An arginine in a loop, flanked by a lysine and a second arginine, stands out in this site on the target, a DUF4158 domain-containing protein. Every structure here is predicted, and every outcome is computed from those models rather than measured.

Target sequence: MAVEFLSDQQAAQYAAFNGAPSRAELERYFFLDDSDLEKVQAKRRAHNRLGFAVQLTSVRYLGRFMPDPRQVPAEVAEYLAEQLGIADPSCLKEYGERDGTARAHAGEIQEAGAGVTSPRCGTS

Starting design, a helical minibinder of 64 residues: MSKEELIEILRKAWRENSGGVDRGSIRAQNLLMYKIIKRISKEYGVSYDEAEDVVYDNSDYIRN

Co-folded model of the target and the binder:
């Protein structure tokens, strides 16, 4: 007797993306400016750069972090990979698989987007 | 292969291929470098990650 399971992709797509963004939405929300490119390019390994870019732009588009940043429409991964000089966007499947890297990147993105208050600015 | 040999191979490949790249385009330069790393990794049997690390560790020298 076989037990059927929903794929992680199906569940994540229902929860985060409702289909592929339009071309206009890709250009508006998933375009990496020079500041974005500097942050992304500082990350070693293609899968970490692509995964960071996915989280950075998806937060802008969705307004929240995805549970699994690898669960994006192929169109998103391809658009970001092209901008980053990554010929094979399937490397995204290796992102954050074992080492907590995706969580660390999410924290970095949250810190950059929220601004940093000096811990001692009132007493210096 | 020594890391010094790999650095020189990557630098030579960059010099041979970067003349046509738009110097104002971070995207075009990154794309070219990615292609170079992949090709050199394949040609010399060095892992992609090792070659990429050499580029990251020696970027100014390789790109100039």
């Amino acid at each position: 007797m076989a037990v059927e399971f929903l794929s992680d992709q199906q569940a994540a797509q229902y929860a985060a993306f409702n289909g592929a963004p339009s071309r206009a939405e890709l250009e508006r929300y998933f375009f990496l400016d020079d500041s974005d490119l500097e942050k992304v390019q500082a990350k070693r390994r293609a899968h970490n750069r692509l995964g960071f870019a996915v989280q950075l732009t998806s937060v802008r588009y969705l307004g929240r972090f995805m549970p699994d940043p690898r669960q994006v429409p192929a169109e998103v991964a391809e658009y970001l990979a092209e901008q980053l000089g990554i010929a094979d966007p399937s490397c995204l499947k290796e992102y954050g698989e074992r080492d907590g890297t995706a969580r660390a990147h999410a924290g970095e993105i949250q810190e950059a987007g929220a601004g940093v208050t000096s811990p001692r600015c009132g007493t210096s | 292969m020594s890391k010094e040999e790999l650095i020189e191979i990557l630098r030579k490949a960059w010099r041979e291929n970067s003349g046509g790249v738009d110097r104002g385009s971070i995207r075009a330069q990154n794309l070219l470098m990615y292609k170079i790393i992949k090709r050199i990794s394949k040609e010399y049997g060095v892992s992609y990650d090792e070659a990429e690390d050499v580029v990251y560790d020696n970027s100014d020298y390789i790109r100039n």

The starting design is the first baseline, the best design so far against which a candidate is judged. It has no reliable placement on the target.

The first candidate carries R27P+E52P, in binder helices 2 and 3, where neither old residue has contacts that can be assigned. The modelled interaction gets weaker, and the baseline stays. The binder still finds no definite position. Proline lacks the backbone hydrogen that a helix relies on, so these replacements probably disturb both helices.

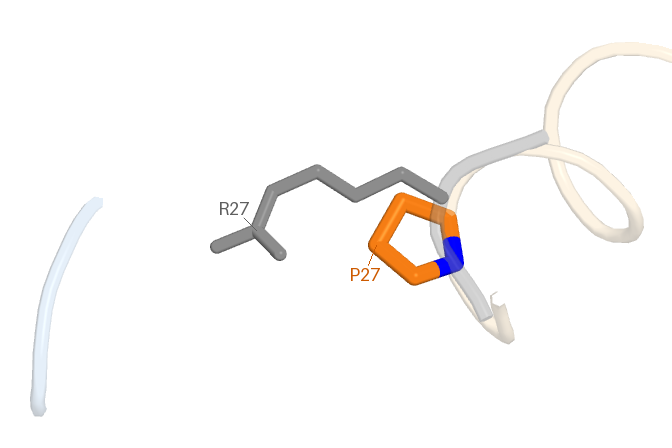
R27P, with the old binder laid onto the new pose and no target residue near enough to draw; close-ups show old side chains in gray, new ones in orange and target residues in blue. Throughout, dashed lines are the polar contacts of just the one model drawn; a bond that most other predictions lack is treated as absent in the text.

Next comes Y34V+Y56F, replacing a tyrosine in each of the same helices, again with no dependable contacts beforehand. The modelled interaction gets much stronger, and this becomes the baseline. The binder now docks in a defined way, with V34 against target G85 and F56 against target A42, K43 and R44. Valine may fit better beside the glycine backbone, while a ring without a hydroxyl may suit the nonpolar stems of the basic residues. Their separate contributions are unknown.

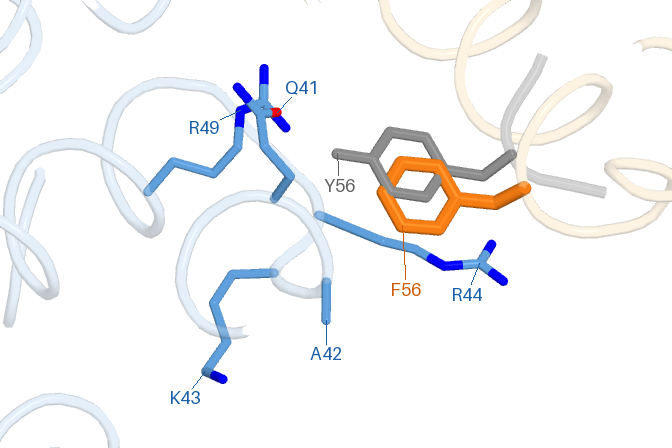
Y56F beside target Q41, A42, K43, R44 and R49.

R27K+F56L alters that ring along with an arginine on helix 2. Binder R27 lies against target F31, L37 and Q83, and hydrogen bonds to Q83 and the L32 backbone. The pair is expected to hurt and is dropped. K27 keeps the arginine's contacts, but L56 reaches only target R44. Binder I26 also loses target E38, and binder E52 loses its salt bridge to target R45. Leucine may cover the loop less well than a flat ring, although the lysine could share the blame.

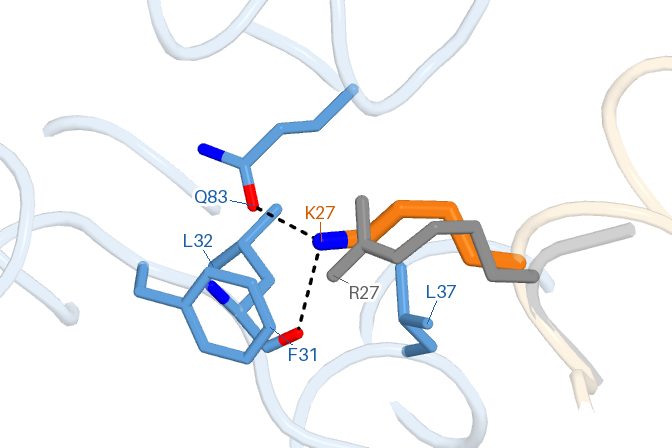
R27K with target F31, L32, L37 and Q83.

Q29T changes a helix 2 glutamine that has no consistent contact with the target. This candidate is expected to be a stronger binder, and T29 joins the baseline. The threonine has no regular partner either, so contacts do not explain the gain.

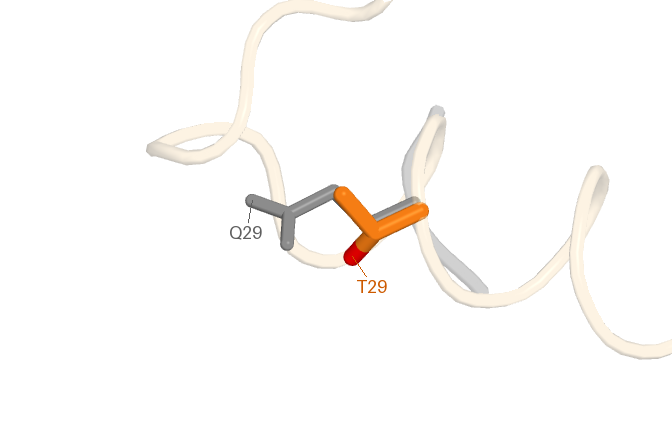
Q29T, with no target residue close enough to show.

D53R reverses a charge on helix 3, where the aspartate forms salt bridges with target R44 and R45. The modelled interaction gets much weaker, and D53 stays. With arginine here, the binder cannot be placed reliably. The likely cause is that attraction to the basic loop turns into repulsion, and no other replacement clouds the comparison.

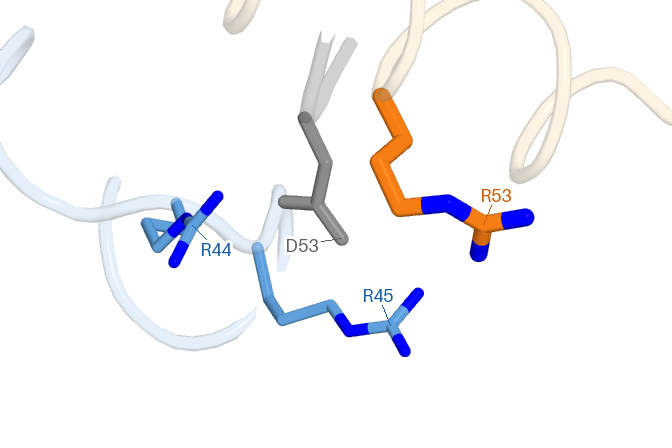
D53R with target R44 and R45.

D49A+F56L makes two replacements in helix 3. Binder D49 rests against target R45 and pairs with its charge, while F56 covers target A42, K43 and R44. Together they are expected to hurt badly, and neither is kept. The model no longer settles on a binding arrangement. Removing a charge and a ring at once plausibly loosens the hold on both ends of this stretch of the target.

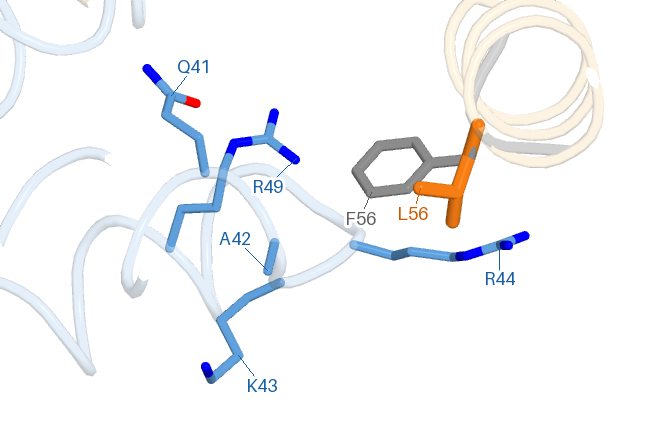
F56L, laid onto the earlier design's pose, with target Q41, A42, K43, R44 and R49.

In V34E+D49Q, the helix 2 valine on target G85 becomes acidic, and the helix 3 aspartate paired with target R45 becomes neutral. The result is expected to be a much weaker binder, so the baseline holds. The pose shifts: E34 hydrogen bonds to the backbone of target A87, and Q49 touches R45 without a salt bridge. Binder R27 picks up target E82, and binder N30 picks up G85 and the L84 backbone. However, R27 leaves target F31 and L32, and binder I26 leaves target D34. The new contacts seem a poor trade for the original packing and charge pairing.

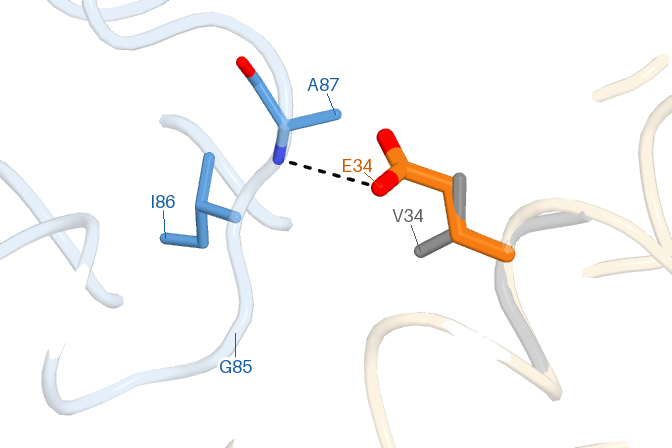
V34E, with the old binder laid onto the new pose, near target G85, I86 and A87.

N17D+G19A falls in helix 1, where neither residue steadily touches the target. The modelled interaction gets stronger, and both replacements are carried forward. D17 and A19 also lack steady contacts, leaving no direct explanation at the interface. Alanine favors a helix more than glycine does, so a steadier binder fold is one possibility, but the aspartate may matter too.

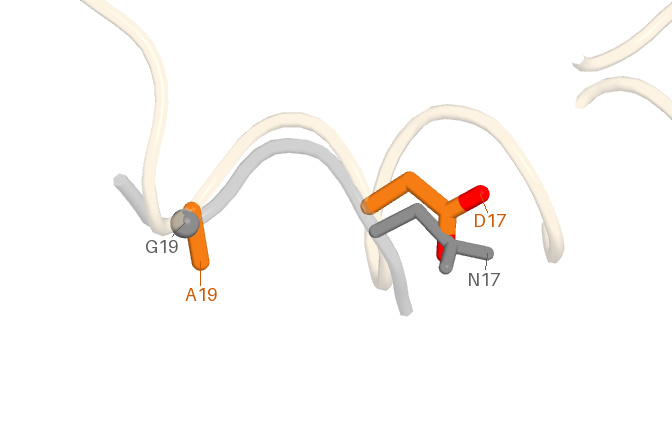
N17D+G19A, with no target residue within drawing distance.

S41A+Y48E replaces a helix 2 serine with no regular target partner and a helix 3 tyrosine that only grazes target R49. This is expected to hurt greatly and is set aside. No trustworthy docked position remains, which such sparse contacts do not account for. Although glutamate near an arginine looks attractive, the tyrosine or the serine may be supporting the binder's own fold.

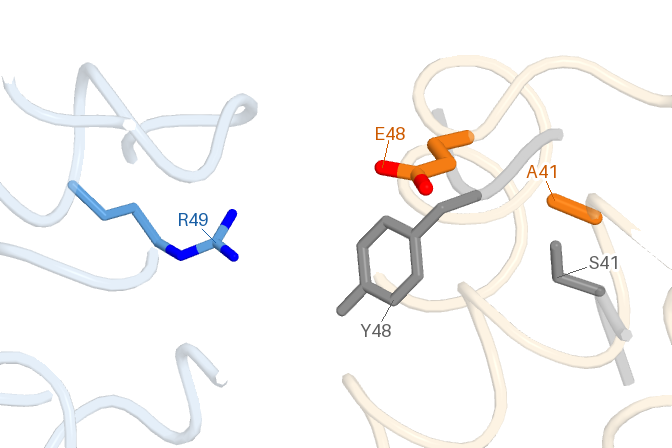
S41A+Y48E with target R49.

I26V+N30L changes neighboring turns of helix 2. Binder I26 sits against target D34, L37 and E38, and N30 touches target Q41. The pair is expected to help and enters the baseline. V26 retains the isoleucine's partners, while L30 reaches target L37 and L84 as well as Q41. Binder R27 gives up its hydrogen bond to target Q83. A leucine bridging the target's leucines is a plausible source of the gain, though the valine's share cannot be separated.

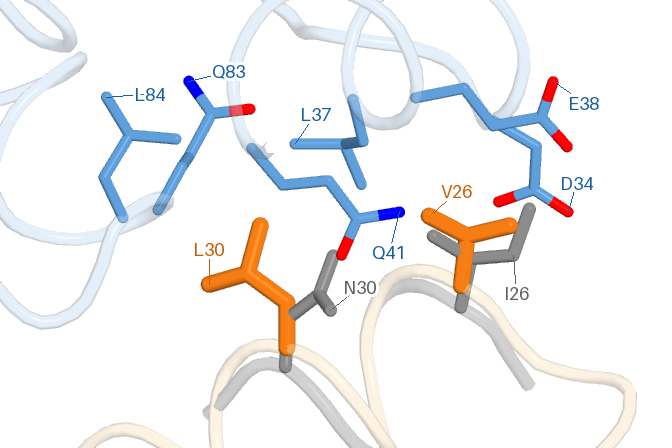
I26V+N30L among target D34, L37, E38, Q41, Q83 and L84.

V26D+R27Y acts on the same part of helix 2. V26 contacts target D34, L37 and E38, and R27 lies on target F31 and L37 while bonding to the L32 backbone. The modelled interaction becomes far weaker, and the baseline is unchanged. The binder's position is now uncertain. Aspartate would face an acidic surface, and tyrosine may be unable to reproduce the arginine's backbone bond.

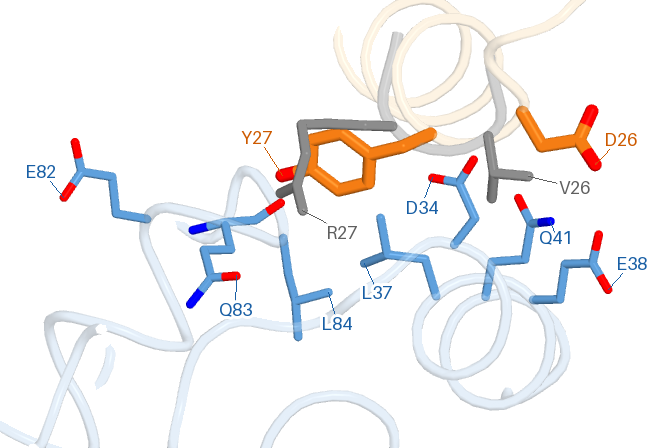
V26D+R27Y, laid onto the earlier design's pose, with target D34, L37, E38, Q41, E82, Q83 and L84.

R27D alone replaces the arginine that meets target F31, L37 and the backbone of L32. A much weaker binder is expected, so R27 is retained. The candidate has no convincing pose. Aspartate is probably too short for the packing, cannot donate a hydrogen bond to a backbone carbonyl, and may be repelled by nearby target D34.

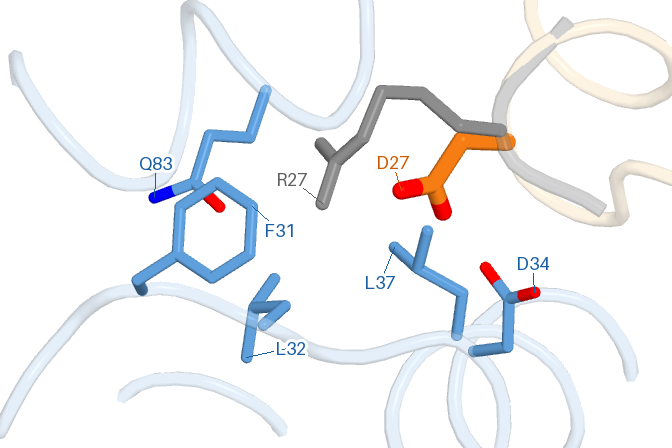
R27D, laid onto the earlier design's pose, with target F31, L32, D34, L37 and Q83.

V26L+L30N enlarges the valine on target D34, L37 and E38, and restores asparagine where leucine spans target L37, Q41 and L84. The modelled interaction gets weaker, and the pair is discarded. L26 touches only D34 and N30 only Q41, although binder R27 regains its hydrogen bond to target Q83. That bond apparently does not make up for the lost packing. Valine and isoleucine both branch close to the backbone, a shape that may suit position 26 better than leucine's.

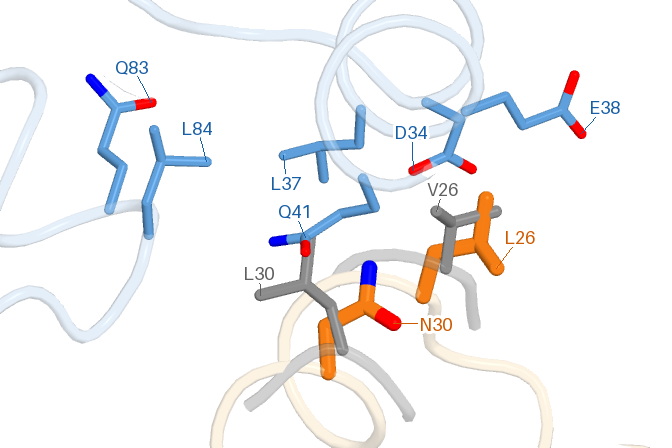
V26L+L30N among target D34, L37, E38, Q41, Q83 and L84.

R27A+L30T shortens two helix 2 side chains that share target L37. R27 also meets target F31 and L32, and L30 meets target Q41 and L84. The combination is expected to hurt severely and is not adopted. A27 merely brushes target D34 and L37, and T30 keeps only Q41. Both seem too short to cover the hydrophobic patch, and the bond to the L32 backbone is gone.

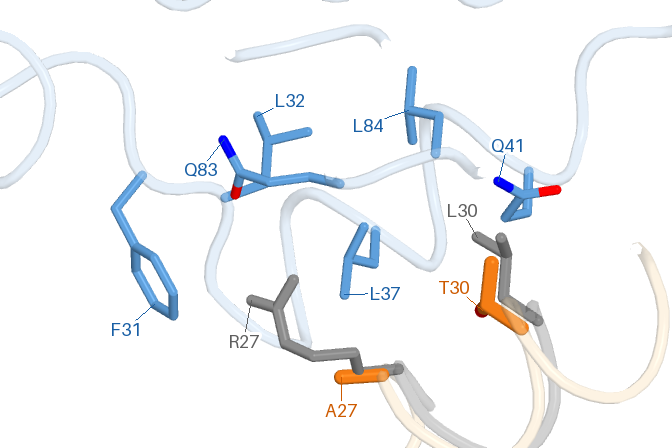
R27A+L30T with target F31, L32, L37, Q41, Q83 and L84.

R27Y+L30A puts a ring in place of the arginine on target F31, L32 and L37, and a methyl group in place of the leucine on target L37, Q41 and L84. This candidate is expected to be a far weaker binder, and the baseline stands. No dependable placement emerges. Added bulk at binder position 27 apparently cannot substitute for the arginine's hydrogen bond and the leucine's reach.

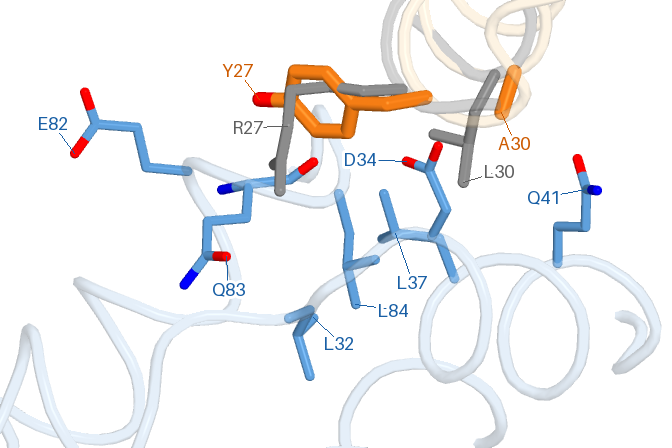
R27Y+L30A, laid onto the earlier design's pose, with target L32, D34, L37, Q41, E82, Q83 and L84.

V26E+L31S makes two helix 2 positions polar: the valine against target D34, L37 and E38, and a leucine against target L84. The modelled interaction gets much weaker, and both old residues stay. The binder again lacks a defined position. Like aspartate earlier, glutamate at 26 may be repelled by the target's acids, while serine would remove nonpolar cover from L84.

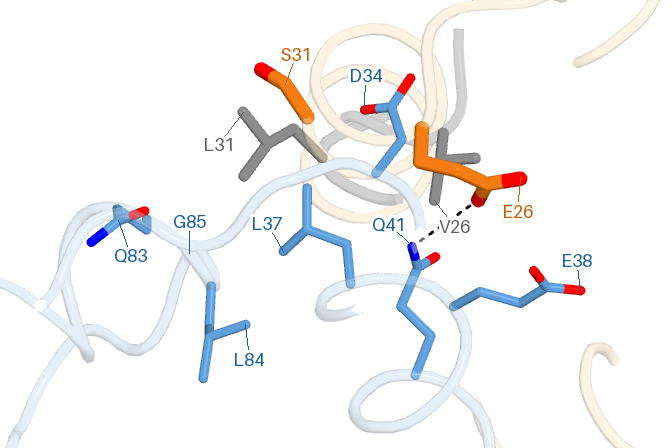
V26E+L31S with target D34, L37, E38, Q41, Q83, L84 and G85.

The best design overall carries N17D+G19A+I26V+Q29T+N30L+Y34V+Y56F. Its interface is confidently predicted, and it is expected to be a much stronger binder than the starting design.

Final sequence: MSKEELIEILRKAWREDSAGVDRGSVRATLLLMVKIIKRISKEYGVSYDEAEDVVFDNSDYIRN

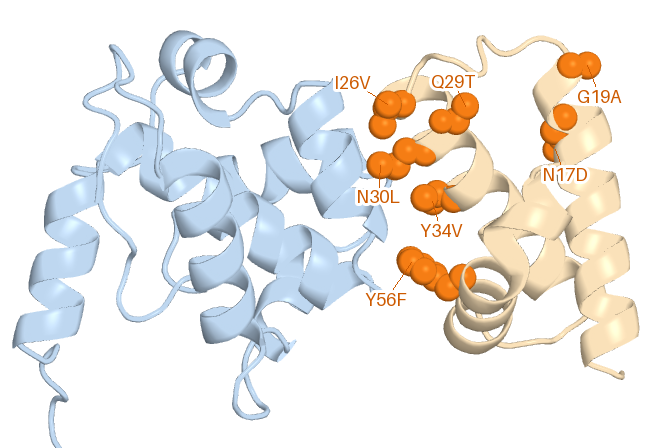
The whole final complex, with the target in pale blue, the binder in pale orange and side chains that differ from the start as orange spheres.

The predictions favor a binder that meets two different surfaces of this target. Helix 2 covers the patch around target F31, L37 and L84. It does best with a compact nonpolar residue such as valine at 26, leucines at 30 and 31, and a long, positive hydrogen bond donor at 27, where arginine reaches the target's L32 backbone. Further along, binder V34 fits against target G85, and binder K38 hydrogen bonds to that glycine's backbone.

Helix 3 answers the basic loop with acids and a ring. Binder D49 pairs with target R45, E52 with R45 and R49, D53 with R44 and R45, and D57 with R44, while binder F56 lies across target A42, K43 and R44. The case for binder R27 and D53 is the clearest, since each is also replaced on its own. Most other preferences rest on paired replacements, and those for K38 and D57 on modelled contacts alone.

The predictions argue against acids at binder positions 26, 27 and 34, a positive charge at 53, loss of the charge at 49, small or polar residues at 30 and 31, leucine at 56, and prolines within the helices. Positions with little or no target contact also count: the models favor T29 and the D17 and A19 pair, and keeping S41 and Y48 together.